# Nanobody design against a Helicobacter DUF2190 family protein

Target, a DUF2190 family protein from Helicobacter: MFQDEVRATQALGVAGEPSKAIHSYYNTFAGLASDDNVKFGGFVFSSTDANAKEFEAVGANGGNILGICIKDRAFYGNGVSAAVPKGMPITICNAGNVYIETEKVAKRGQSVEVDTTTGEVTFADAAGANASGWYVVVGNATAAKGVIEISTAKL

Starting nanobody, numbered sequentially along the chain: QVQLQESGGGLVQAGGSLRLSCAASGNISSILVTGWYRQAPGKEREFVAGITREGRILYADSVKGRFTISRDNAKNTVYLQMNSLKPEDTAVYYCAVLNRLSSGGPEAEVYWGQGTQVTVSS

Predicted complex (target, then binder):
């Protein structure tokens, strides 16, 4: 009886957590969730509202990519919901290594592509028009669903 | 670094009123927004009301018309006037500020108060 090959499908971490691999690379800043579409472990965008301030962040609506919303365990508790209600302060990572969840196959070295209108995340072998500036560090090779690690540091 | 001191919580009957205060001290010249948040037992923390440096105000739908946020710049204090209180308003109330870390940059940091208990009896 063969031992199950678990390493390729084993969870890396919790979506929205910084990776332990790069402590000196992290750059984070606070923002304010300004719609109901912000999620831990998701990309967040500048608001396109004419009256929005630079600290405001939204889910997808056609704005510029700000980074990834980081799960703050000290404040938000343990894994109740990924959704961040409007009005809540958030931590945004715009440089470093972060775990995210995806239902798509992602391979090490791929560019993380983000449709800024829909928030849809895809992965491509070369950076395209929707390049986020993030790249896959640890992918989910043969298993589509799961947590992957992405980074602003090119491989 | 910003320090926040909350006060004004307590026990009140349904239909009553309370006024919460959040006094800020320390490096306060860069506060961008001050907000009130609450957390009931077994629930996630939720937004109640916020006020930006420029005076823009936002309320959660559940408190609109009953709660009023205001600011006294001379005292560096933000208030939450809570009227027509209901048992479902029972929670620990926290203030938080979003404070800009450096002049000219977009970076900010959040600071939280310790919380004050509000209990509304039926």
């Amino acid at each position: 009886m063969f031992q199950d090959e678990v390493r390729a499908t084993q969870a890396l971490g919790v979506a929205g957590e910084p990776s332990k691999a790069i402590h000196s690379y992290y750059n984070t800043f606070a923002g304010l969730a300004s719609d109901d579409n912000v999620k831990f472990g998701g990309f967040v965008f500048s608001s396109t509202d004419a009256n929005a301030k630079e600290f405001e962040a939204v889910g997808a609506n056609g704005g510029n990519i700000l980074g990834i919303c980081i799960k703050d365990r000290a404040f938000y508790g343990n894994g109740v919901s990924a959704a961040v209600p409007k009005g809540m302060p958030i931590t945004i990572c715009n440089a470093g290594n972060v775990y995210i969840e995806t239902e798509k196959v992602a391979k090490r070295g791929q560019s993380v592509e983000v449709d800024t209108t829909t928030g849809e995340v895809t992965f491509a072998d070369a950076a395209g028009a929707n390049a986020s500036g993030w790249y896959v560090v640890v992918g989910n090779a043969t298993a589509a669903k799961g947590v992957i690690e992405i980074s602003t540091a090119k491989l | 670094q910003v320090q926040l001191q909350e006060s004004g919580g307590g026990l009140v009957q349904a239909g009553g009123s309370l006024r919460l205060s959040c006094a800020a001290s320390g490096n306060i010249s860069s506060i961008l927004v001050t907000g009130w948040y609450r957390q009931a037992p077994g629930k996630e923390r939720e937004f109640v009301a916020g006020i930006t440096r420029e005076g823009r105000i936002l309320y959660a739908d559940s408190v609109k018309g009953r709660f009023t946020i205001s600011r006294d710049n001379a005292k560096n204090t933000v208030y939450l006037q809570m009227n027509s209180l209901k048992p479902e308003d029972t929670a620990v109330y926290y203030c938080a500020v979003l404070n800009r870390l450096s002049s000219g940059g977009p970076e900010a940091e959040v600071y939280w108060g310790q919380g004050t208990q509000v209990t509304v009896s039926s």

All structures and binding effects here are computed predictions that experiments would have to confirm.

## 1. L58M+L98M

In the starting design, the first baseline, binder Leu58 in CDR2 grazes target Lys86, while Leu98 in CDR3 rests against target Ala30, Gly31 and Phe55. The mutant ranks lower and has no reliable modelled pose. Flexible methionine may fit less snugly than leucine, but neither swap can be singled out.

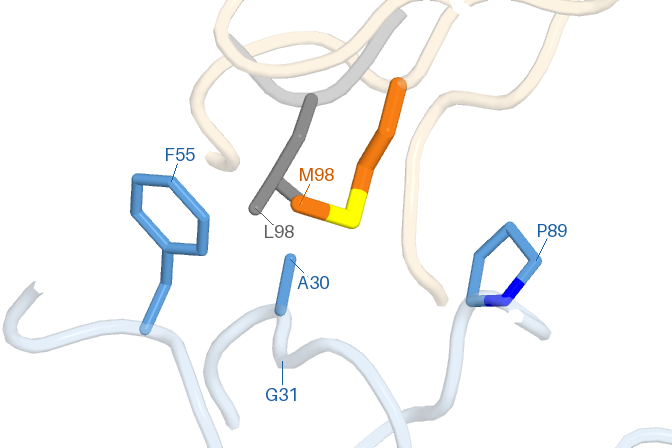
L98M with target Ala30, Gly31 and Phe55, showing the old side chain in gray, the new one in orange and target residues in blue. Only one of the repeated predictions is pictured each time, with dashes for its possible hydrogen bonds; only those that persist from model to model count as bonds in the text.

## 2. R100Y+E107V

In CDR3, binder Arg100 forms a salt bridge with target Glu54, and binder Glu107 brushes target Asn27 and Phe29. The swaps are predicted to impair binding. The mutant's placement is uncertain, though losing the charge pair is a plausible cause.

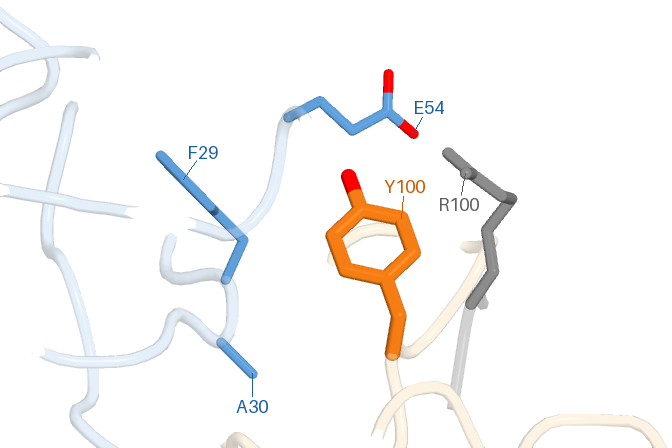
R100Y with target Phe29, Ala30 and Glu54.

## 3. V33P+E107A

Binder Val33 in CDR1 leans on target Phe55, while binder Glu107 only skims the target. The result is a large predicted loss, with no dependable pose. Proline lacks a backbone NH and could distort CDR1, although the alanine may also contribute.

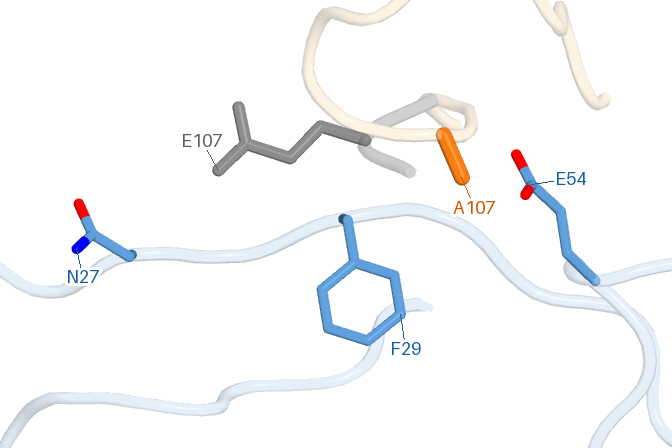
E107A with target Asn27, Phe29 and Glu54.

## 4. R56L+V110I

Arg56 in CDR2 pairs with target Glu56, and Val110 in CDR3 sits against target Pro89. This mutant is inferior by the score. Binder Ile110 additionally reaches target Phe75, but binder Leu56 finds no lasting partner. The lost salt bridge probably outweighs the extra packing.

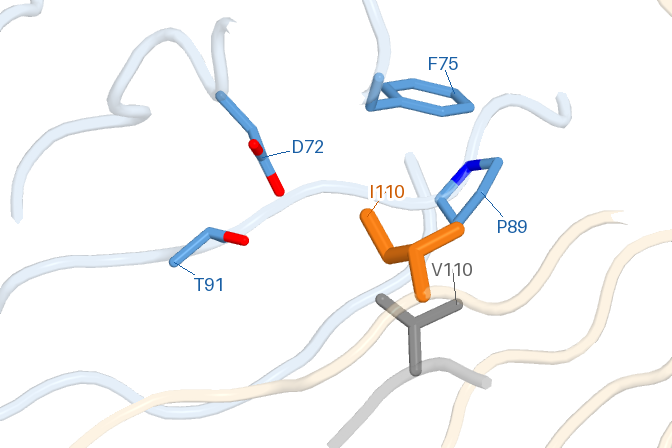
V110I with target Phe75 and Pro89.

## 5. L32R+V33W

Binder Leu32 and Val33, neighbours in CDR1, both touch target Phe55. The mutant ranks higher and becomes the baseline.

Both new residues keep that contact, and binder Trp33 also reaches target Leu32. Elsewhere, binder Arg56 gains contacts with target Asp49, Asn51 and Glu56, while framework Arg45 leaves target Phe75. The broad indole ring plausibly covers the hydrophobic patch better than valine, though the swaps are not tested separately.

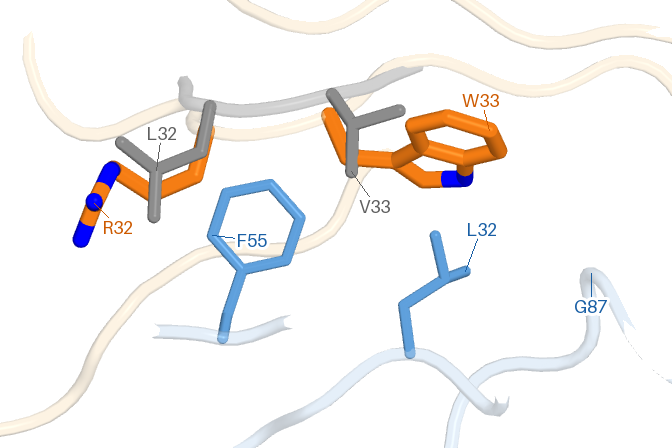
L32R+V33W with target Leu32, Phe55 and Gly87.

## 6. L98K+N99A

Binder Leu98 lies against target Ala30 and Gly31, whereas its neighbour Asn99 has no consistent contact. The pair ranks far lower, and the complex cannot be modelled with confidence. Burying lysine's charge on a nonpolar surface is a likely cost, and removing asparagine might also alter the loop.

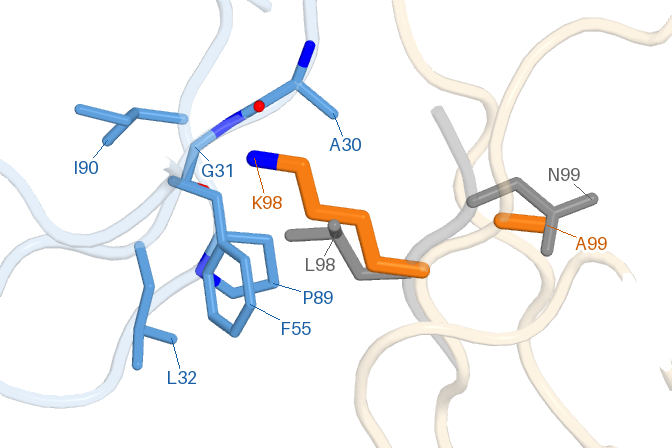
L98K+N99A overlaid on the baseline pose, with target Ala30, Gly31, Leu32 and Phe55.

## 7. A108M

Ala108 in CDR3 touches target Ala30 and Phe75. The swap brings a predicted gain and is carried forward.

Binder Met108 lies against target Ala30, Glu54 and Phe55, and makes a backbone-to-backbone hydrogen bond with that alanine, as the starting design does. Nearby, binder Leu98 gains target Leu32 and binder Glu107 gains target Phe29, although CDR2 gives up some contacts. A larger nonpolar side chain may help seat CDR3 along the target strand.

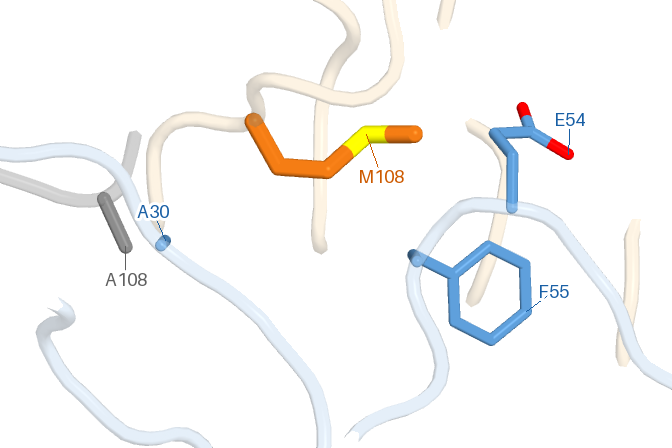
A108M with target Ala30, Glu54 and Phe55, the old binder overlaid on the new pose.

## 8. E54Y+M108I

Binder Glu54 in CDR2 forms a salt bridge with target Lys53, and binder Met108 contacts target Ala30, Glu54 and Phe55. The mutant is far inferior by the score.

The tyrosine still touches target Lys53 but cannot pair with its charge. The isoleucine touches only target Ala30, without the backbone bond. Either loss could matter, and a regained bridge from binder Arg56 to target Asp49 does not compensate.

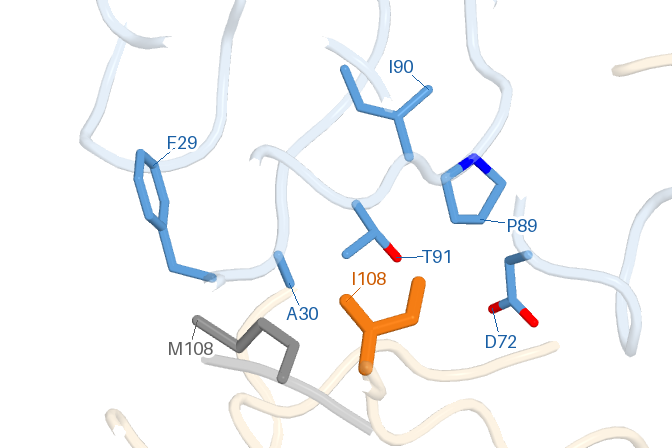
M108I with target Phe29, Ala30 and Pro89, the old binder overlaid on the new pose.

## 9. R32L+E107D

In this baseline, binder Arg32 pairs with target Glu54 and leans on target Phe55, while binder Glu107 touches target Phe29. The ranking is essentially unchanged, so the baseline stays.

The restored leucine retains target Phe55, and the shorter aspartate only grazes target Phe29. The arginine thus looks dispensable, which suggests that tryptophan is the more useful swap in mutant 5.

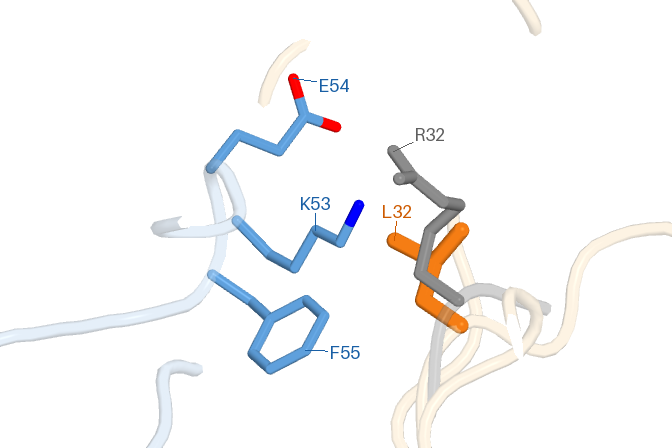
R32L with target Lys53, Glu54 and Phe55.

## 10. R32P+M108L

Binder Arg32 and Met108 both contact target Glu54 and Phe55, and the methionine also holds target Ala30. The mutant ranks about level and is not adopted.

Both replacements touch target Phe55 and the backbone bond survives, though binder Glu54 and Leu98 lose some packing. Leucine appears to be an adequate nonpolar substitute for methionine here.

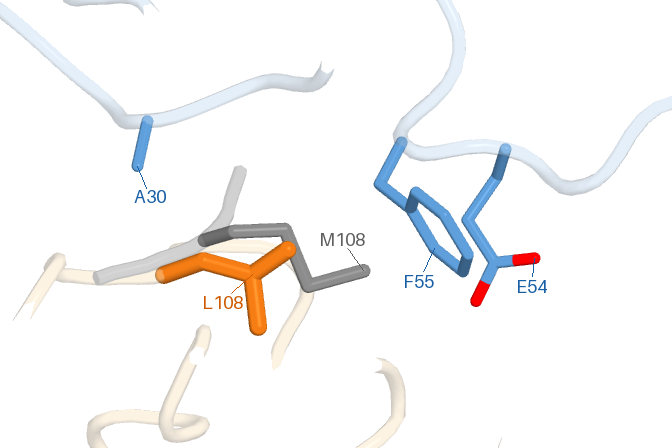
M108L with target Ala30, Glu54 and Phe55.

## 11. L98F

Binder Leu98 nestles among target Gly31, Leu32 and Phe55. The swap is predicted to impair binding severely.

The pose shifts, and the phenylalanine lands on target Pro89. Binder Glu54, Met108 and Val110 lose their packing against target Lys53, Ala30 and Pro89, respectively. The rigid ring is probably too bulky for the space leucine fills.

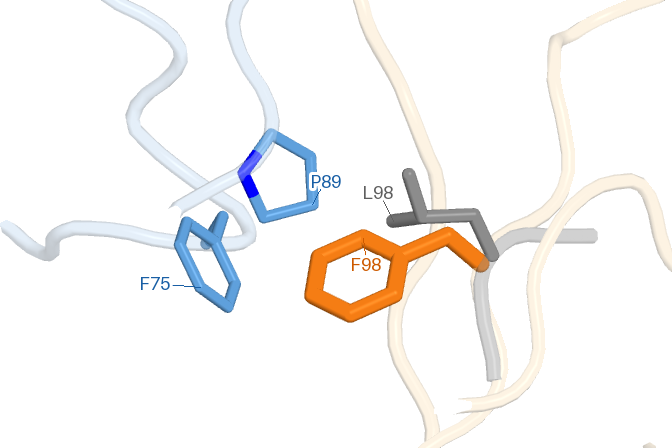
L98F with target Phe75 and Pro89, the old binder overlaid on the new pose.

## 12. L98T

Threonine replaces the same binder leucine, which contacts target Gly31, Leu32 and Phe55. A large predicted loss follows, and no trustworthy pose emerges. Being shorter and polar, threonine likely leaves the site underfilled. Together with mutant 11, this suggests that both size and hydrophobicity matter here.

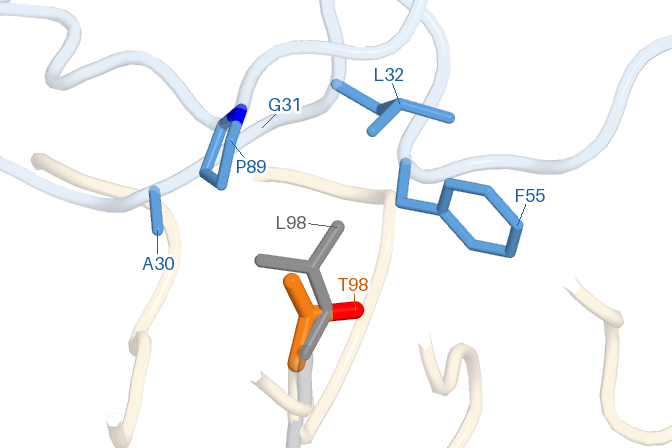
L98T overlaid on the baseline pose, with target Gly31, Leu32 and Phe55.

## 13. R100N+M108K

Binder Arg100 bridges to target Glu54, and binder Met108 spans target Ala30, Glu54 and Phe55. The mutant ranks lower.

Neither new residue holds a stable contact, and neighbouring CDR3 contacts rearrange. Asparagine cannot make the salt bridge, and lysine's charge may suit the methionine site poorly despite the nearby glutamate.

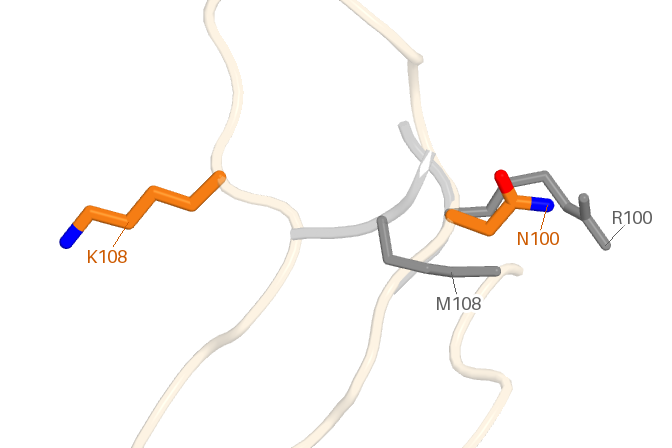
R100N+M108K, the old binder overlaid on the new pose, with no target residue near enough to draw.

## 14. L58W+E107V

Binder Leu58 touches only target Lys86, and binder Glu107 rests on target Phe29. Superior by the score, this mutant becomes the baseline.

Binder Trp58 spreads across target Leu32, Ser34, Glu56, Lys86 and Gly87, while binder Val107 hardly reaches target Phe29. The tryptophan's wider coverage is a plausible explanation, but a contribution from valine cannot be excluded.

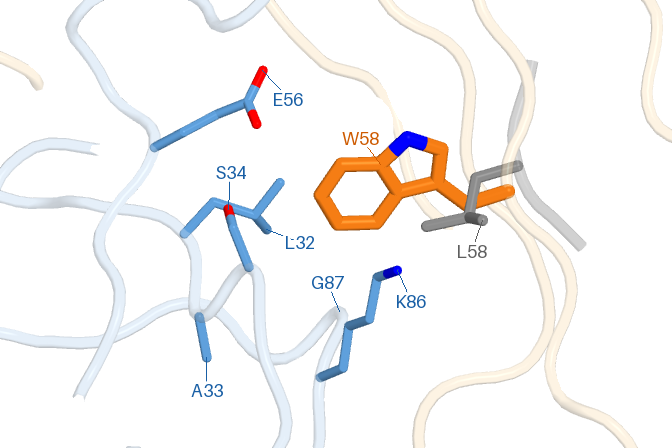
L58W with target Leu32, Ser34, Glu56, Lys86 and Gly87.

## 15. V110P

Binder Val110 sits against target Pro89. The swap gives a predicted loss.

The new proline keeps that contact, but binder Met108 loses both its backbone bond to target Ala30 and its packing against target Phe55. Proline's constrained backbone probably pulls this stretch of CDR3 out of position.

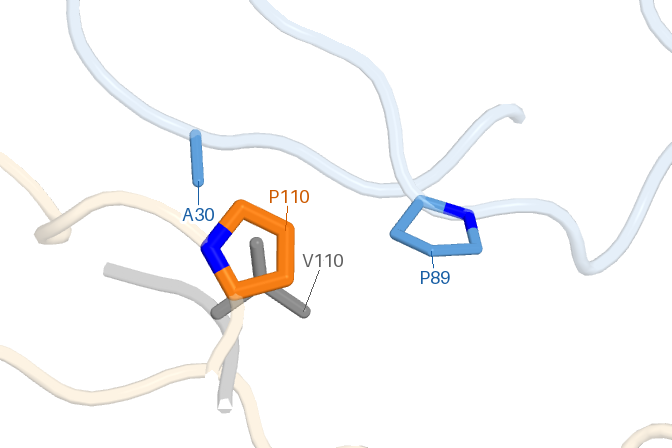
V110P with target Ala30 and Pro89.

## 16. M108I

Binder Met108 touches target Ala30 and Phe55 and bonds to the alanine's backbone. Predicted binding is about the same, and methionine stays.

Isoleucine loses target Phe55 but keeps both interactions with target Ala30, so these may matter more. The result also points toward E54Y as the costlier swap in mutant 8, although the baselines differ.

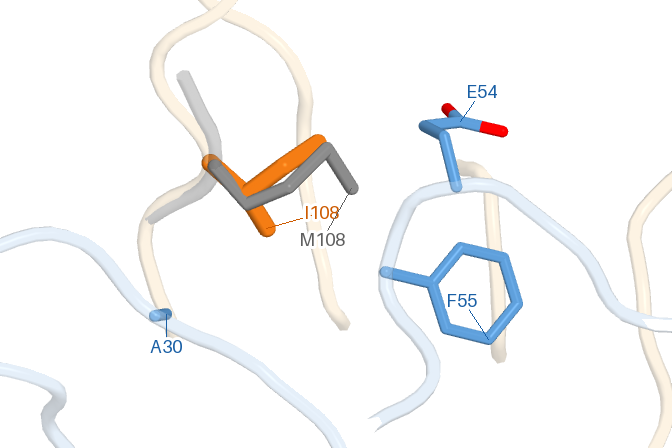
M108I with target Ala30, Glu54 and Phe55.

## 17. R32K+W58Y

Binder Arg32 leans on target Phe55, and binder Trp58 covers target Leu32, Ser34, Glu56, Lys86 and Gly87. These swaps rank lower.

Lysine keeps the contact with target Phe55, but tyrosine makes no persistent contact. Binder Arg56 also loses its hydrogen bond to the backbone of target Asn51 and its salt bridge with target Glu56. Since binder position 32 tolerates other residues, the smaller ring is the likelier cause.

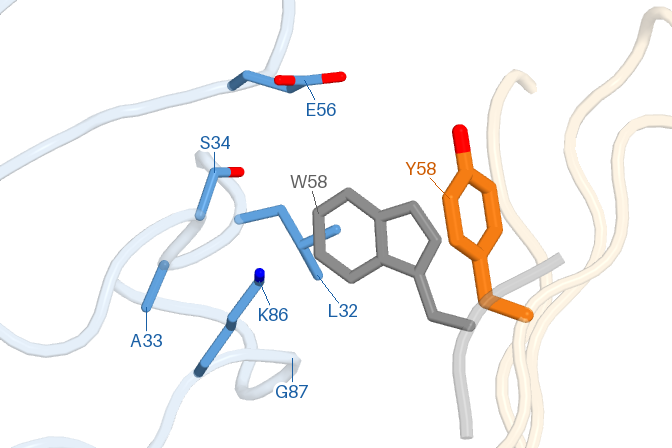
W58Y with target Leu32, Ser34, Glu56, Lys86 and Gly87.

## The final design and what the target wants

The best design is mutant 14, which carries L32R+V33W+L58W+E107V+A108M and ranks far higher than the start, with a confidently predicted interface.

Final sequence: QVQLQESGGGLVQAGGSLRLSCAASGNISSIRWTGWYRQAPGKEREFVAGITREGRIWYADSVKGRFTISRDNAKNTVYLQMNSLKPEDTAVYYCAVLNRLSSGGPVMEVYWGQGTQVTVSS

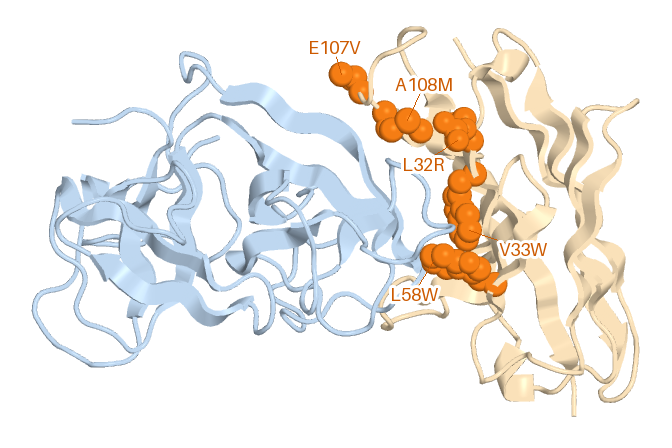
The final complex, with the target in pale blue, the binder in pale orange and side chains that differ from the start as orange spheres.

The predictions favor hydrophobic coverage of the target surface around Ala30, Leu32 and Phe55. On the binder, that means tryptophan at 33 and 58, though each arrives alongside another swap, and leucine at 98. Binder position 108 suits methionine, leucine or isoleucine, with its backbone bonded to target Ala30. Binder position 32 is permissive, and 107 makes little contact.

At the charged loops, the predictions favor keeping binder Glu54 opposite target Lys53 and binder Arg56 near target Asn51, paired with target Glu56 on the adjoining strand. Both mutants lacking binder Arg100 rank lower, though its salt bridge is absent from the final model. Binder Val110 and the untested framework residues Tyr37, Arg45, Phe47 and Trp112 cover target Phe75 and Gly87 to Pro89.

The predictions argue against aromatic, small polar or charged residues at binder position 98, and against proline at 110. Paired swaps also caution against proline at 33, tyrosine at 58, lysine at 108 and removal of the CDR2 salt bridges.